# A nanobody against a Sphingobacterium DUF4269 domain-containing protein

Target, the DUF4269 domain-containing protein: MHLPNFEDIAYLQSGSPLQQQAYAILRDFRVMEILQDFNPILIGTIPLDIAIANSDLDIACEVYDLQLFADHVAKHFARFNAYQFNRKWIREKEVGIVNFILMGIPVELYGEGRPVPEQYGYRHLVVEAKLLASGGEGLKREVIRLKEQGLKTEPAFAQALNLEGDPYENILLLV

Starting nanobody, numbered sequentially like the target: QVQLVESGGGLVQPGRSLRLSCAASGYRLSLRINAWYRQAPGKQRELVASIIGRNFTNYADSVKGRFTISRDNGKNTVYLQMNSLKPEDTAVYYCNVGDDGYWGQGTQVTVSS

Predicted structure:
């Protein structure tokens, strides 16, 4: 089946109104270009066209030197509202998480010391894109309905597909 | 260990129907994406129909309304019901599981007067 090239945001130009807005914001503020040394990929609900109200721009980055990443993102993004940089331990790795608001849209940068295609966020993006392509508009509507009820994305897919166990691990087995 | 056995192809006249079957062994079809692809001579393989979960389906525009994908979990078998067949439906039809490396050998469907 054919999926967008998620490594390039150009596919957003021909998408939904929210996807087109996301494209324009990322282009106008040069977000992906600023992050180019960290191999950035837009992930999450906007690439999938399943975003609900107040959706985030989630960007996965390949980051081995968290101090270098922190200095770089602060130089370019600390001027934006609600800017924060946090170090956290996730799945036995120290990661960098950047949050700020750009043109009223929350942005989250996620820096982890492995190639982005190996990160959970990207792996979920690809699997969920395949599920949506295979399940058509019916699956898309059901996932959106469940997210509007308060479920996060992977739990929403798991409930729609009657998948038992840990949704974040077990969704990866469907493809 | 995964085996996919396709059946049901053949030669039929335009306007007739065929039902393709793909029986799987080695794991449960209900846990993966199931799909039918087809390839006409000299063309790229294209998706015809897909099913995930209990009843979420998608179809190529060229077959919408004429073809129906379904799955019988008890028999661990996915089907493609092909109605109102046209000469342009002539192709080798392939069963696919998981969108990755598991393919059947294919079954020929020929629609001709």
């Amino acid at each position: 089946m054919h999926l967008p090239n998620f490594e390039d945001i150009a596919y957003l130009q021909s998408g939904s109104p929210l996807q087109q807005q996301a494209y324009a914001i990322l282009r106008d503020f040069r977000v992906m270009e600023i992050l180019q040394d960290f191999n950035p990929i837009l992930i999450g609900t906007i690439p999938l066209d399943i975003a609900i109200a107040n959706s985030d721009l989630d960007i996965a980055c390949e980051v081995y030197d968290l101090q270098l990443f922190a200095d770089h993102v602060a130089k370019h993004f600390a001027r934006f509202n609600a800017y924060q940089f946090n170090r956290k331990w996730i799945r036995e790795k120290e990661v960098g998480i950047v949050n700020f608001i750009l043109m009223g849209i929350p942005v989250e940068l996620y820096g982890e010391g492995r190639p982005v295609p190996e990160q959970y966020g990207y792996r979920h993006l690809v699997v969920e894109a395949k599920l949506l392509a295979s399940g058509g508009e019916g699956l898309k509507r059901e996932v959106i309905r469940l997210k509007e009820q308060g479920l996060k994305t992977e739990p929403a897919f798991a409930q729609a597909l009657n998948l038992e166990g840990d949704p974040y691990e077990n969704i990866l087995l469907l493809v | 260990q995964v085996q996919l056995v396709e059946s049901g192809g053949g030669l039929v006249q335009p306007g007739r129907s065929l039902r393709l079957s793909c029986a799987a062994s080695g794991y449960r079809l209900s846990l993966r994406i199931n799909a039918w692809y087809r390839q006409a001579p000299g063309k790229q393989r294209e998706l015809v129909a897909s099913i995930i979960g209990r009843n979420f389906t998608n179809y190529a525009d060229s077959v919408k309304g004429r073809f129906t994908i379904s799955r019988d979990n008890g028999k661990n078998t996915v089907y493609l019901q092909m109605n109102s067949l046209k000469p342009e439906d002539t192709a080798v039809y392939y069963c696919n599981v998981g969108d990755d490396g598991y393919w059947g050998q294919g079954t020929q469907v020929t629609v001709s007067s």

All structures and changes in binding described here come from computation, not experiment.

## CDR1 and CDR2 around target residue S134

Step 1 is S50→R in the binder's CDR2, where the serine rests against target S134 and hydrogen-bonds to its backbone. Versus the starting design, the mutant is predicted to bind worse. Arginine keeps both contacts, and binder L31 and R54 find new ones, but binder I33 leaves target K130 and L131, and Y37 loses its hydrogen bond to target M1. The long side chain seems to shift the whole binder, so the starting design remains the current lead.

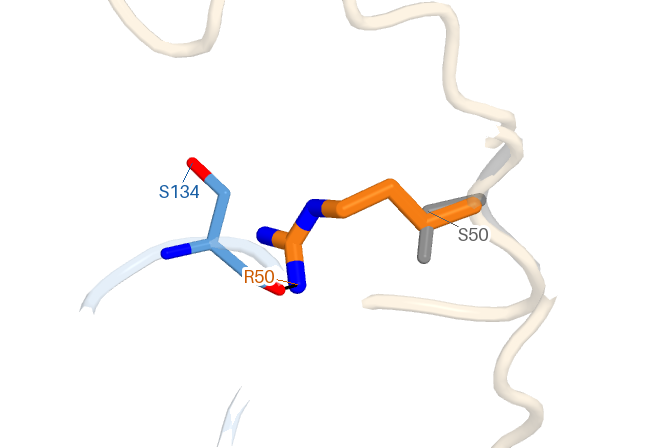
S50→R beside target S134, with the old binder laid onto the new pose; old side chains are gray, new ones orange and target residues blue. These views use one predicted model apiece and draw its polar contacts as dashes; a bond that most other predictions lack is treated as absent in the text.

Step 2 is R32→H + I33→G in CDR1. R32 hydrogen-bonds to the backbone of target L173 and V175 and lies against L174. I33 touches target K130, L131, S134 and V175, and makes a backbone-to-backbone hydrogen bond with L174. With this pair, the binder is expected to bind far less readily. No reliable pose emerges. Histidine shortens one side chain and glycine removes the other, and either loss could be responsible.

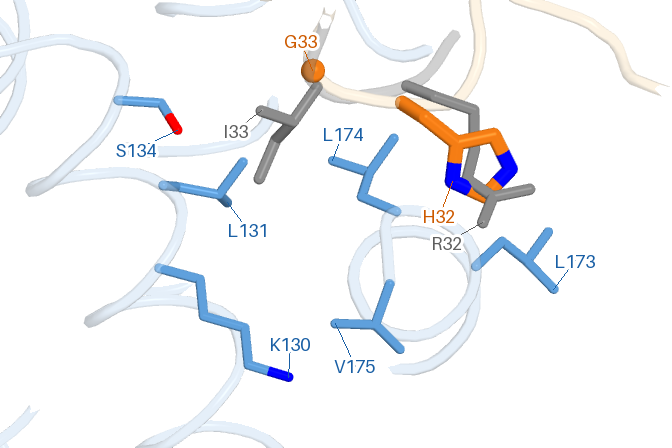
R32→H + I33→G with target K130, L131, S134 and L173 to V175.

Step 3, I52→L, alters a CDR2 residue that meets target L131, S134 and L161. The mutation decreases predicted affinity. Leucine still reaches L131 and L161 but trades S134 for G135. Since the two side chains are isomers, shape probably matters here, in particular isoleucine's branch next to the backbone.

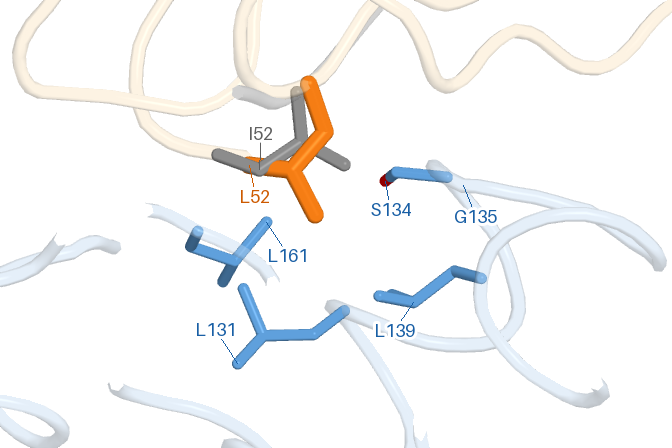
I52→L among target L131, S134, G135, L139 and L161.

Step 4 combines I33→V + F56→R. Alongside I33's contacts in CDR1, this alters a CDR2 ring that covers target G135, G138, L139, E142, A160 and L161. The modelled interaction is undermined. V33 keeps only the backbone bond to L174. R56 touches L139 and L161 and hydrogen-bonds to the G138 backbone, while binder N58 changes partners and D99 loses its salt bridge to target K130. Both mutations give up nonpolar contact, a plausible cost that cannot be assigned to either alone.

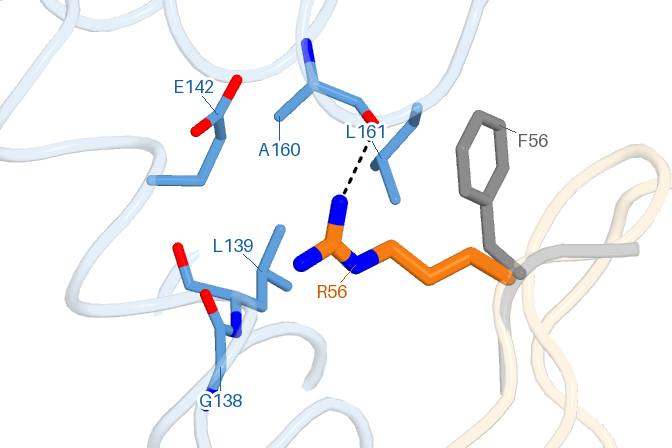
F56→R near target G138, L139, E142, A160 and L161, with the old binder laid onto the new pose.

## The surface around target L161 and G135

Step 5 is L31→A + I52→V. L31, in CDR1, only grazes target L173 and L174, while I52 sits against L131, S134 and L161. Should the binder carry both mutations, its affinity is predicted to rise, and this variant becomes the current lead. A31 remains marginal, and V52 retains only L161, so the contacts do not explain the gain. Valine does preserve the early branch that leucine lacks, but neither mutation is tested alone.

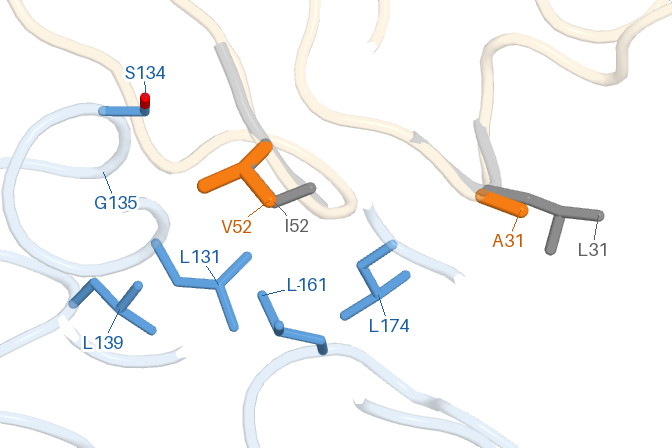
L31→A + I52→V with target L131, S134, G135, L139, L161 and L174.

Step 6, F56→A, removes the ring that spans the target surface from G135 to L161. Versus the current lead, the mutant is computed to bind far worse, and it has no dependable pose. Glycines such as G135 and G138 leave room for a flat ring to lie close against the target backbone, and a methyl group presumably cannot fill that space.

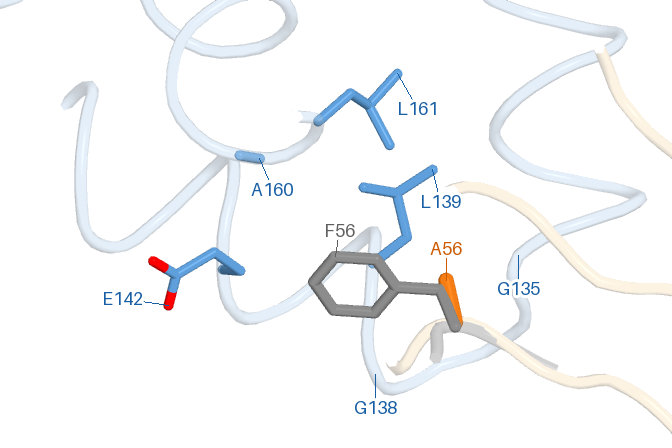
F56→A, laid onto the earlier design's pose, facing target G135, G138, L139, E142, A160 and L161.

Step 7 is G53→Y + N58→R, both in CDR2. G53 hardly reaches target L161, while N58 hydrogen-bonds to the A133 backbone and touches G136. So altered, the binder is expected to bind less readily. Y53 contacts L161 and N162 and hydrogen-bonds to the latter, and binder V52 gains G135. R58 keeps the A133 bond but loses G136. The added contacts apparently fail to offset some cost, perhaps that lost fit or the backbone freedom of glycine.

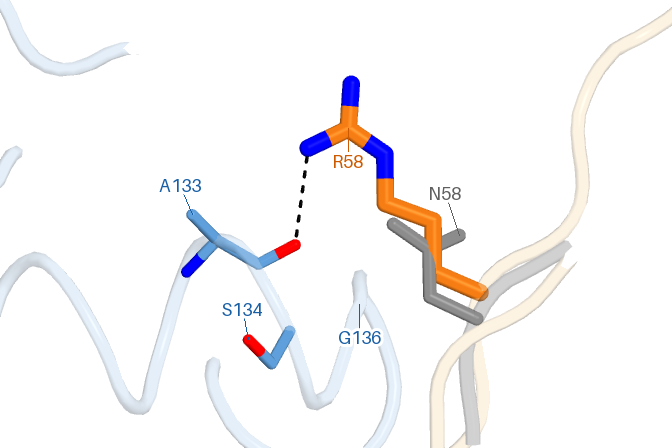
N58→R beside target A133, S134 and G136.

Step 8, S50→N + F56→V, replaces both the serine bonded to target S134 and the ring lying over G135 and G138. The change sharply decreases predicted affinity and leaves the pose uncertain. Losing the ring could be enough, as with alanine, though asparagine may also crowd position 50.

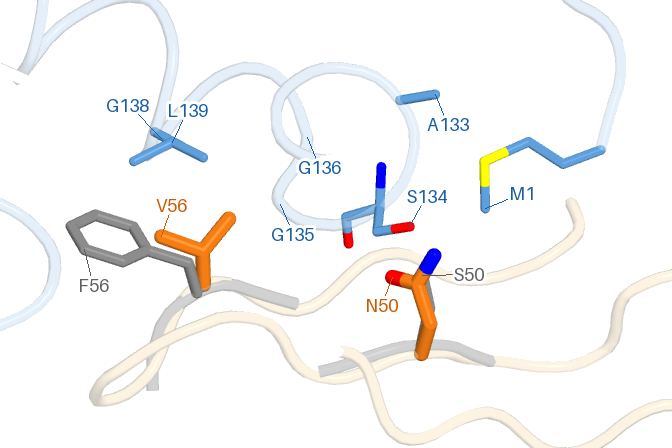
S50→N + F56→V, laid onto the earlier design's pose, near target M1, A133 to G136, G138 and L139.

## The target's K130 to S134 helix and its neighbours

Step 9 is R32→I + I33→Y. In the current lead, R32 bonds to the target's C-terminal backbone, and I33 nestles against K130, L131 and S134. The modelled interaction is severely undermined. I32 touches L161 and L174, but its side chain cannot donate hydrogen bonds. Y33 meets M1 and S134, losing K130, L131 and the backbone bond to L174. The pair seems to undo the polar attachment and the close packing together.

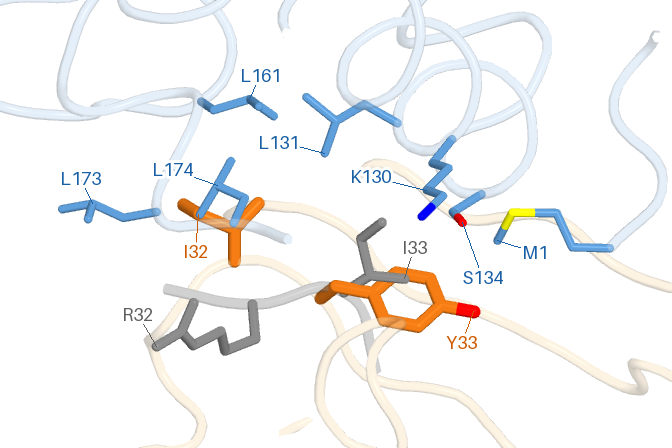
R32→I + I33→Y with target M1, K130, L131, S134, L161, L173 and L174.

Step 10 is F56→I + T57→N. F56 makes its broad contact around target G138, whereas its neighbour T57 merely brushes S134, G135 and G136. With both mutations, affinity is predicted to fall steeply. No trustworthy pose results. Isoleucine is hydrophobic but lacks a flat face, which suggests that nonpolar character alone is insufficient, although N57 may share the blame.

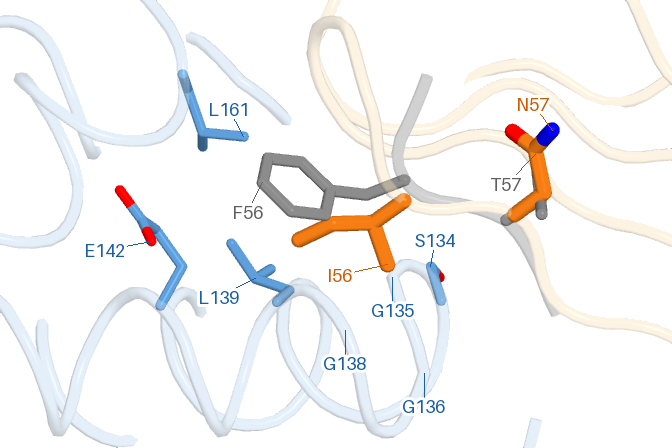
F56→I + T57→N, laid onto the earlier design's pose, near target S134 to G136, G138, L139, E142 and L161.

Step 11, S50→R + T57→N, changes the serine on target S134 and the threonine at the edge of that contact. Versus the current lead, the pair is predicted to bind far worse, again without a credible pose. Arginine is already unfavorable alone in step 1. The larger drop here could reflect N57 or the different background.

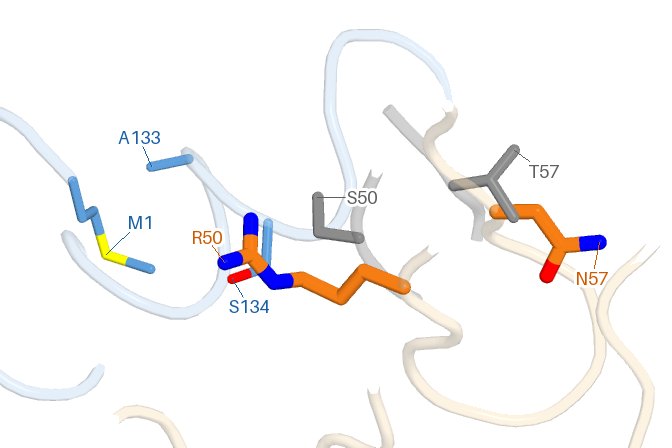
S50→R + T57→N near target M1, A133 and S134.

Step 12 is I33→F alone, at the residue that touches target K130, L131 and S134 and pairs its backbone with L174. The binder is now expected to bind far less readily. Phenylalanine retains only S134. A ring is probably too bulky here and pushes CDR1 away from the target's tail, consistent with the similar losses seen with tyrosine.

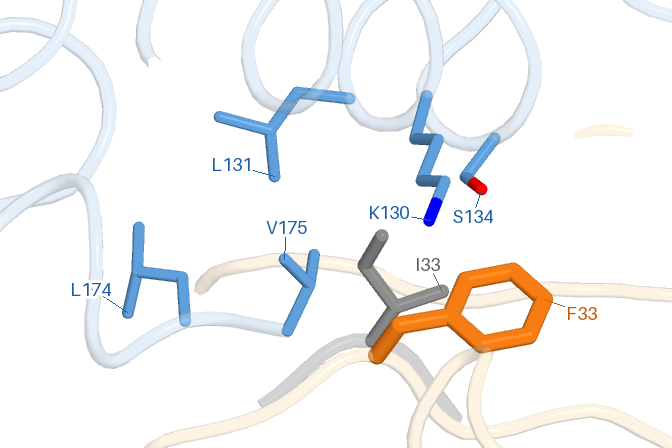
I33→F among target K130, L131, S134, L174 and V175.

## The target's two termini

Step 13, G98→K, adds a side chain in CDR3 where glycine lies just within reach of target L174 and V175. The mutation decreases predicted affinity. Lysine only skims V175, and binder V52 picks up G135. These contacts explain little, but the loop may need glycine's small size or flexibility.

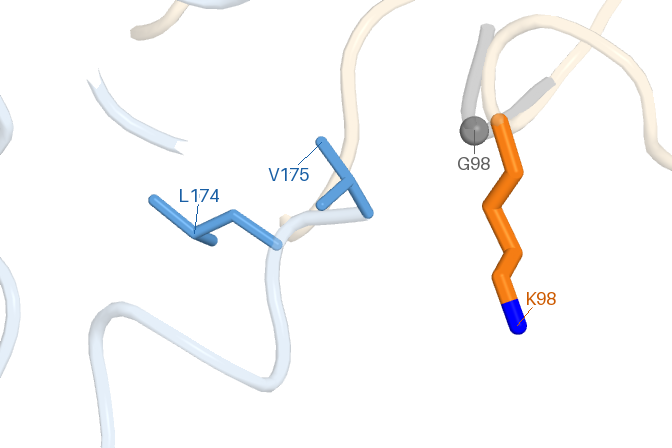
G98→K beside target L174 and V175.

Step 14 is R32→K, at the residue that bonds to the backbone of target L173 and V175 and leans on L174. The computed interaction is reinforced, and K32 joins the current lead. Lysine keeps all the same contacts, so they do not account for the gain. Its compact charged tip may simply fit better among the backbone oxygens at the end of the target chain.

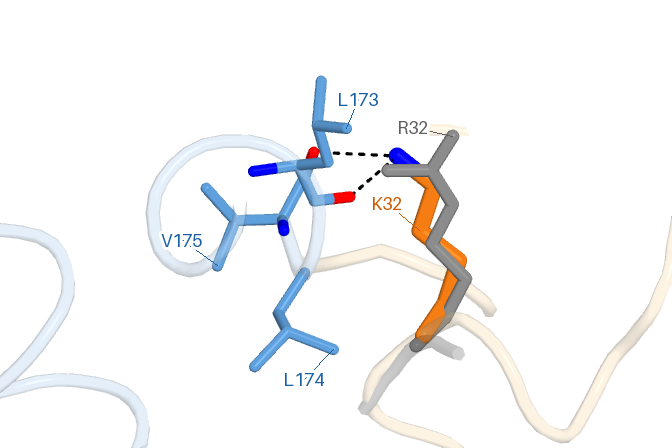
R32→K with target L173, L174 and V175.

Step 15 is K32→H + D99→A. K32 holds the target's tail, and D99, in CDR3, touches target M1 and K130 and forms a salt bridge with the latter. Should the binder carry this pair, its affinity is predicted to fall. H32 exchanges the bonds to L173 and V175 for one to the L174 backbone, and binder I33 loses its own bond there. A99 scarcely meets M1 or K130. Both shorter side chains give up contacts, so either may contribute.

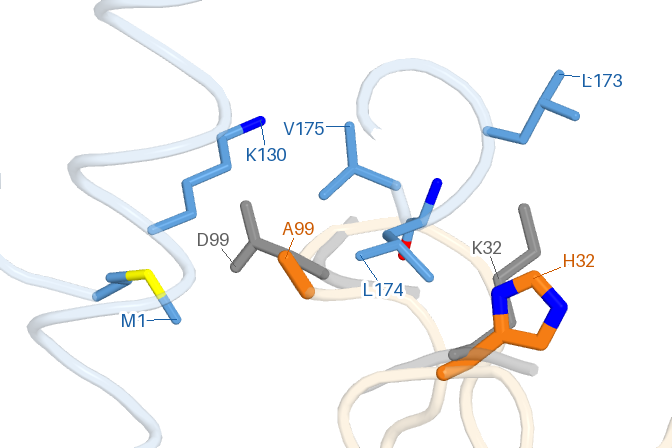
K32→H + D99→A with target M1, K130 and L173 to V175.

Step 16, D99→W, replaces that same aspartate, with its M1 contact and K130 salt bridge. Versus the current lead, the mutant is predicted to bind better, and it is carried forward. Tryptophan spreads across target M1, L3, K130 and A133. Binder L47 also gains M1, and V52 gains S134 and G135. Burying this largely nonpolar patch, which can include the hydrocarbon stem of K130, likely outweighs the lost charge pair.

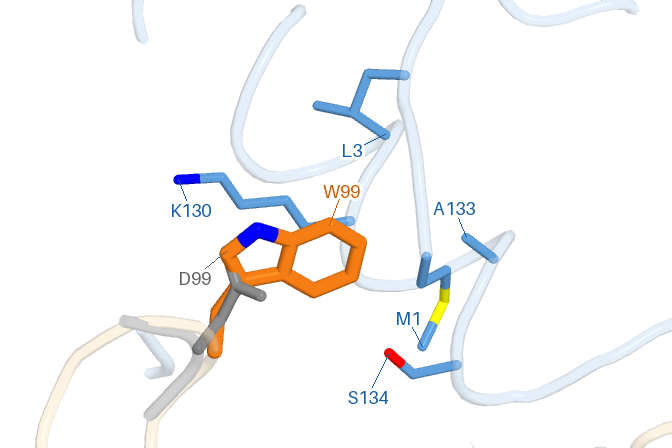
D99→W against target M1, L3, K130, A133 and S134.

Step 17 is G98→L, at the glycine bordering target L174 and V175. With leucine there, the binder is expected to bind far less readily. L98 reaches target M1, but binder K32 loses its bond to V175, I33 its bond to L174, and W99 its contact with A133. Together with the lysine result, this suggests that bulk at position 98 disturbs the fit around it.

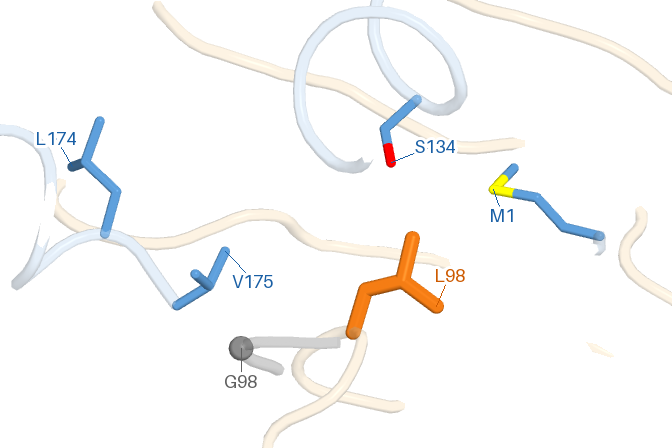
G98→L near target M1, S134, L174 and V175.

## The assembled interface

The best design overall comes from step 16 and carries L31→A + R32→K + I52→V + D99→W. It is predicted to bind far better than the starting nanobody, with a confidently modelled interface.

Final sequence: QVQLVESGGGLVQPGRSLRLSCAASGYRLSAKINAWYRQAPGKQRELVASIVGRNFTNYADSVKGRFTISRDNGKNTVYLQMNSLKPEDTAVYYCNVGWDGYWGQGTQVTVSS

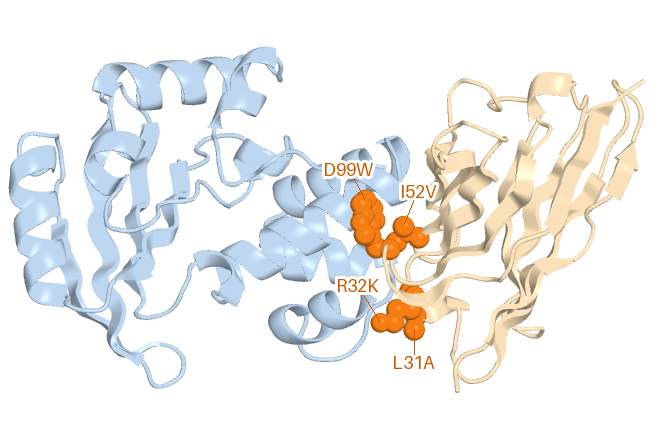
The whole final complex, with the target pale blue, the binder pale orange and side chains that differ from the start as orange spheres.

The predictions favor aromatic side chains at two binder positions: phenylalanine at 56, over the target surface around G135, G138 and L161, and tryptophan at 99, over M1, L3, K130 and A133. Between them, they favor compact branched residues, with isoleucine at 33 against K130, L131 and S134, and valine at 52 against L161. Valine's advantage is seen only together with alanine at 31.

The favored polar contacts go to the target's backbone. Lysine at binder position 32 bonds to L173 and V175, the backbone of residue 33 to L174, serine at 50 to S134, and asparagine at 58 to A133.

The predictions argue against removing the ring at 56, adding one at 33, placing leucine at 52, or putting bulky side chains at 50 or 98. On this target, a new contact appears to help only when the surrounding fit is preserved.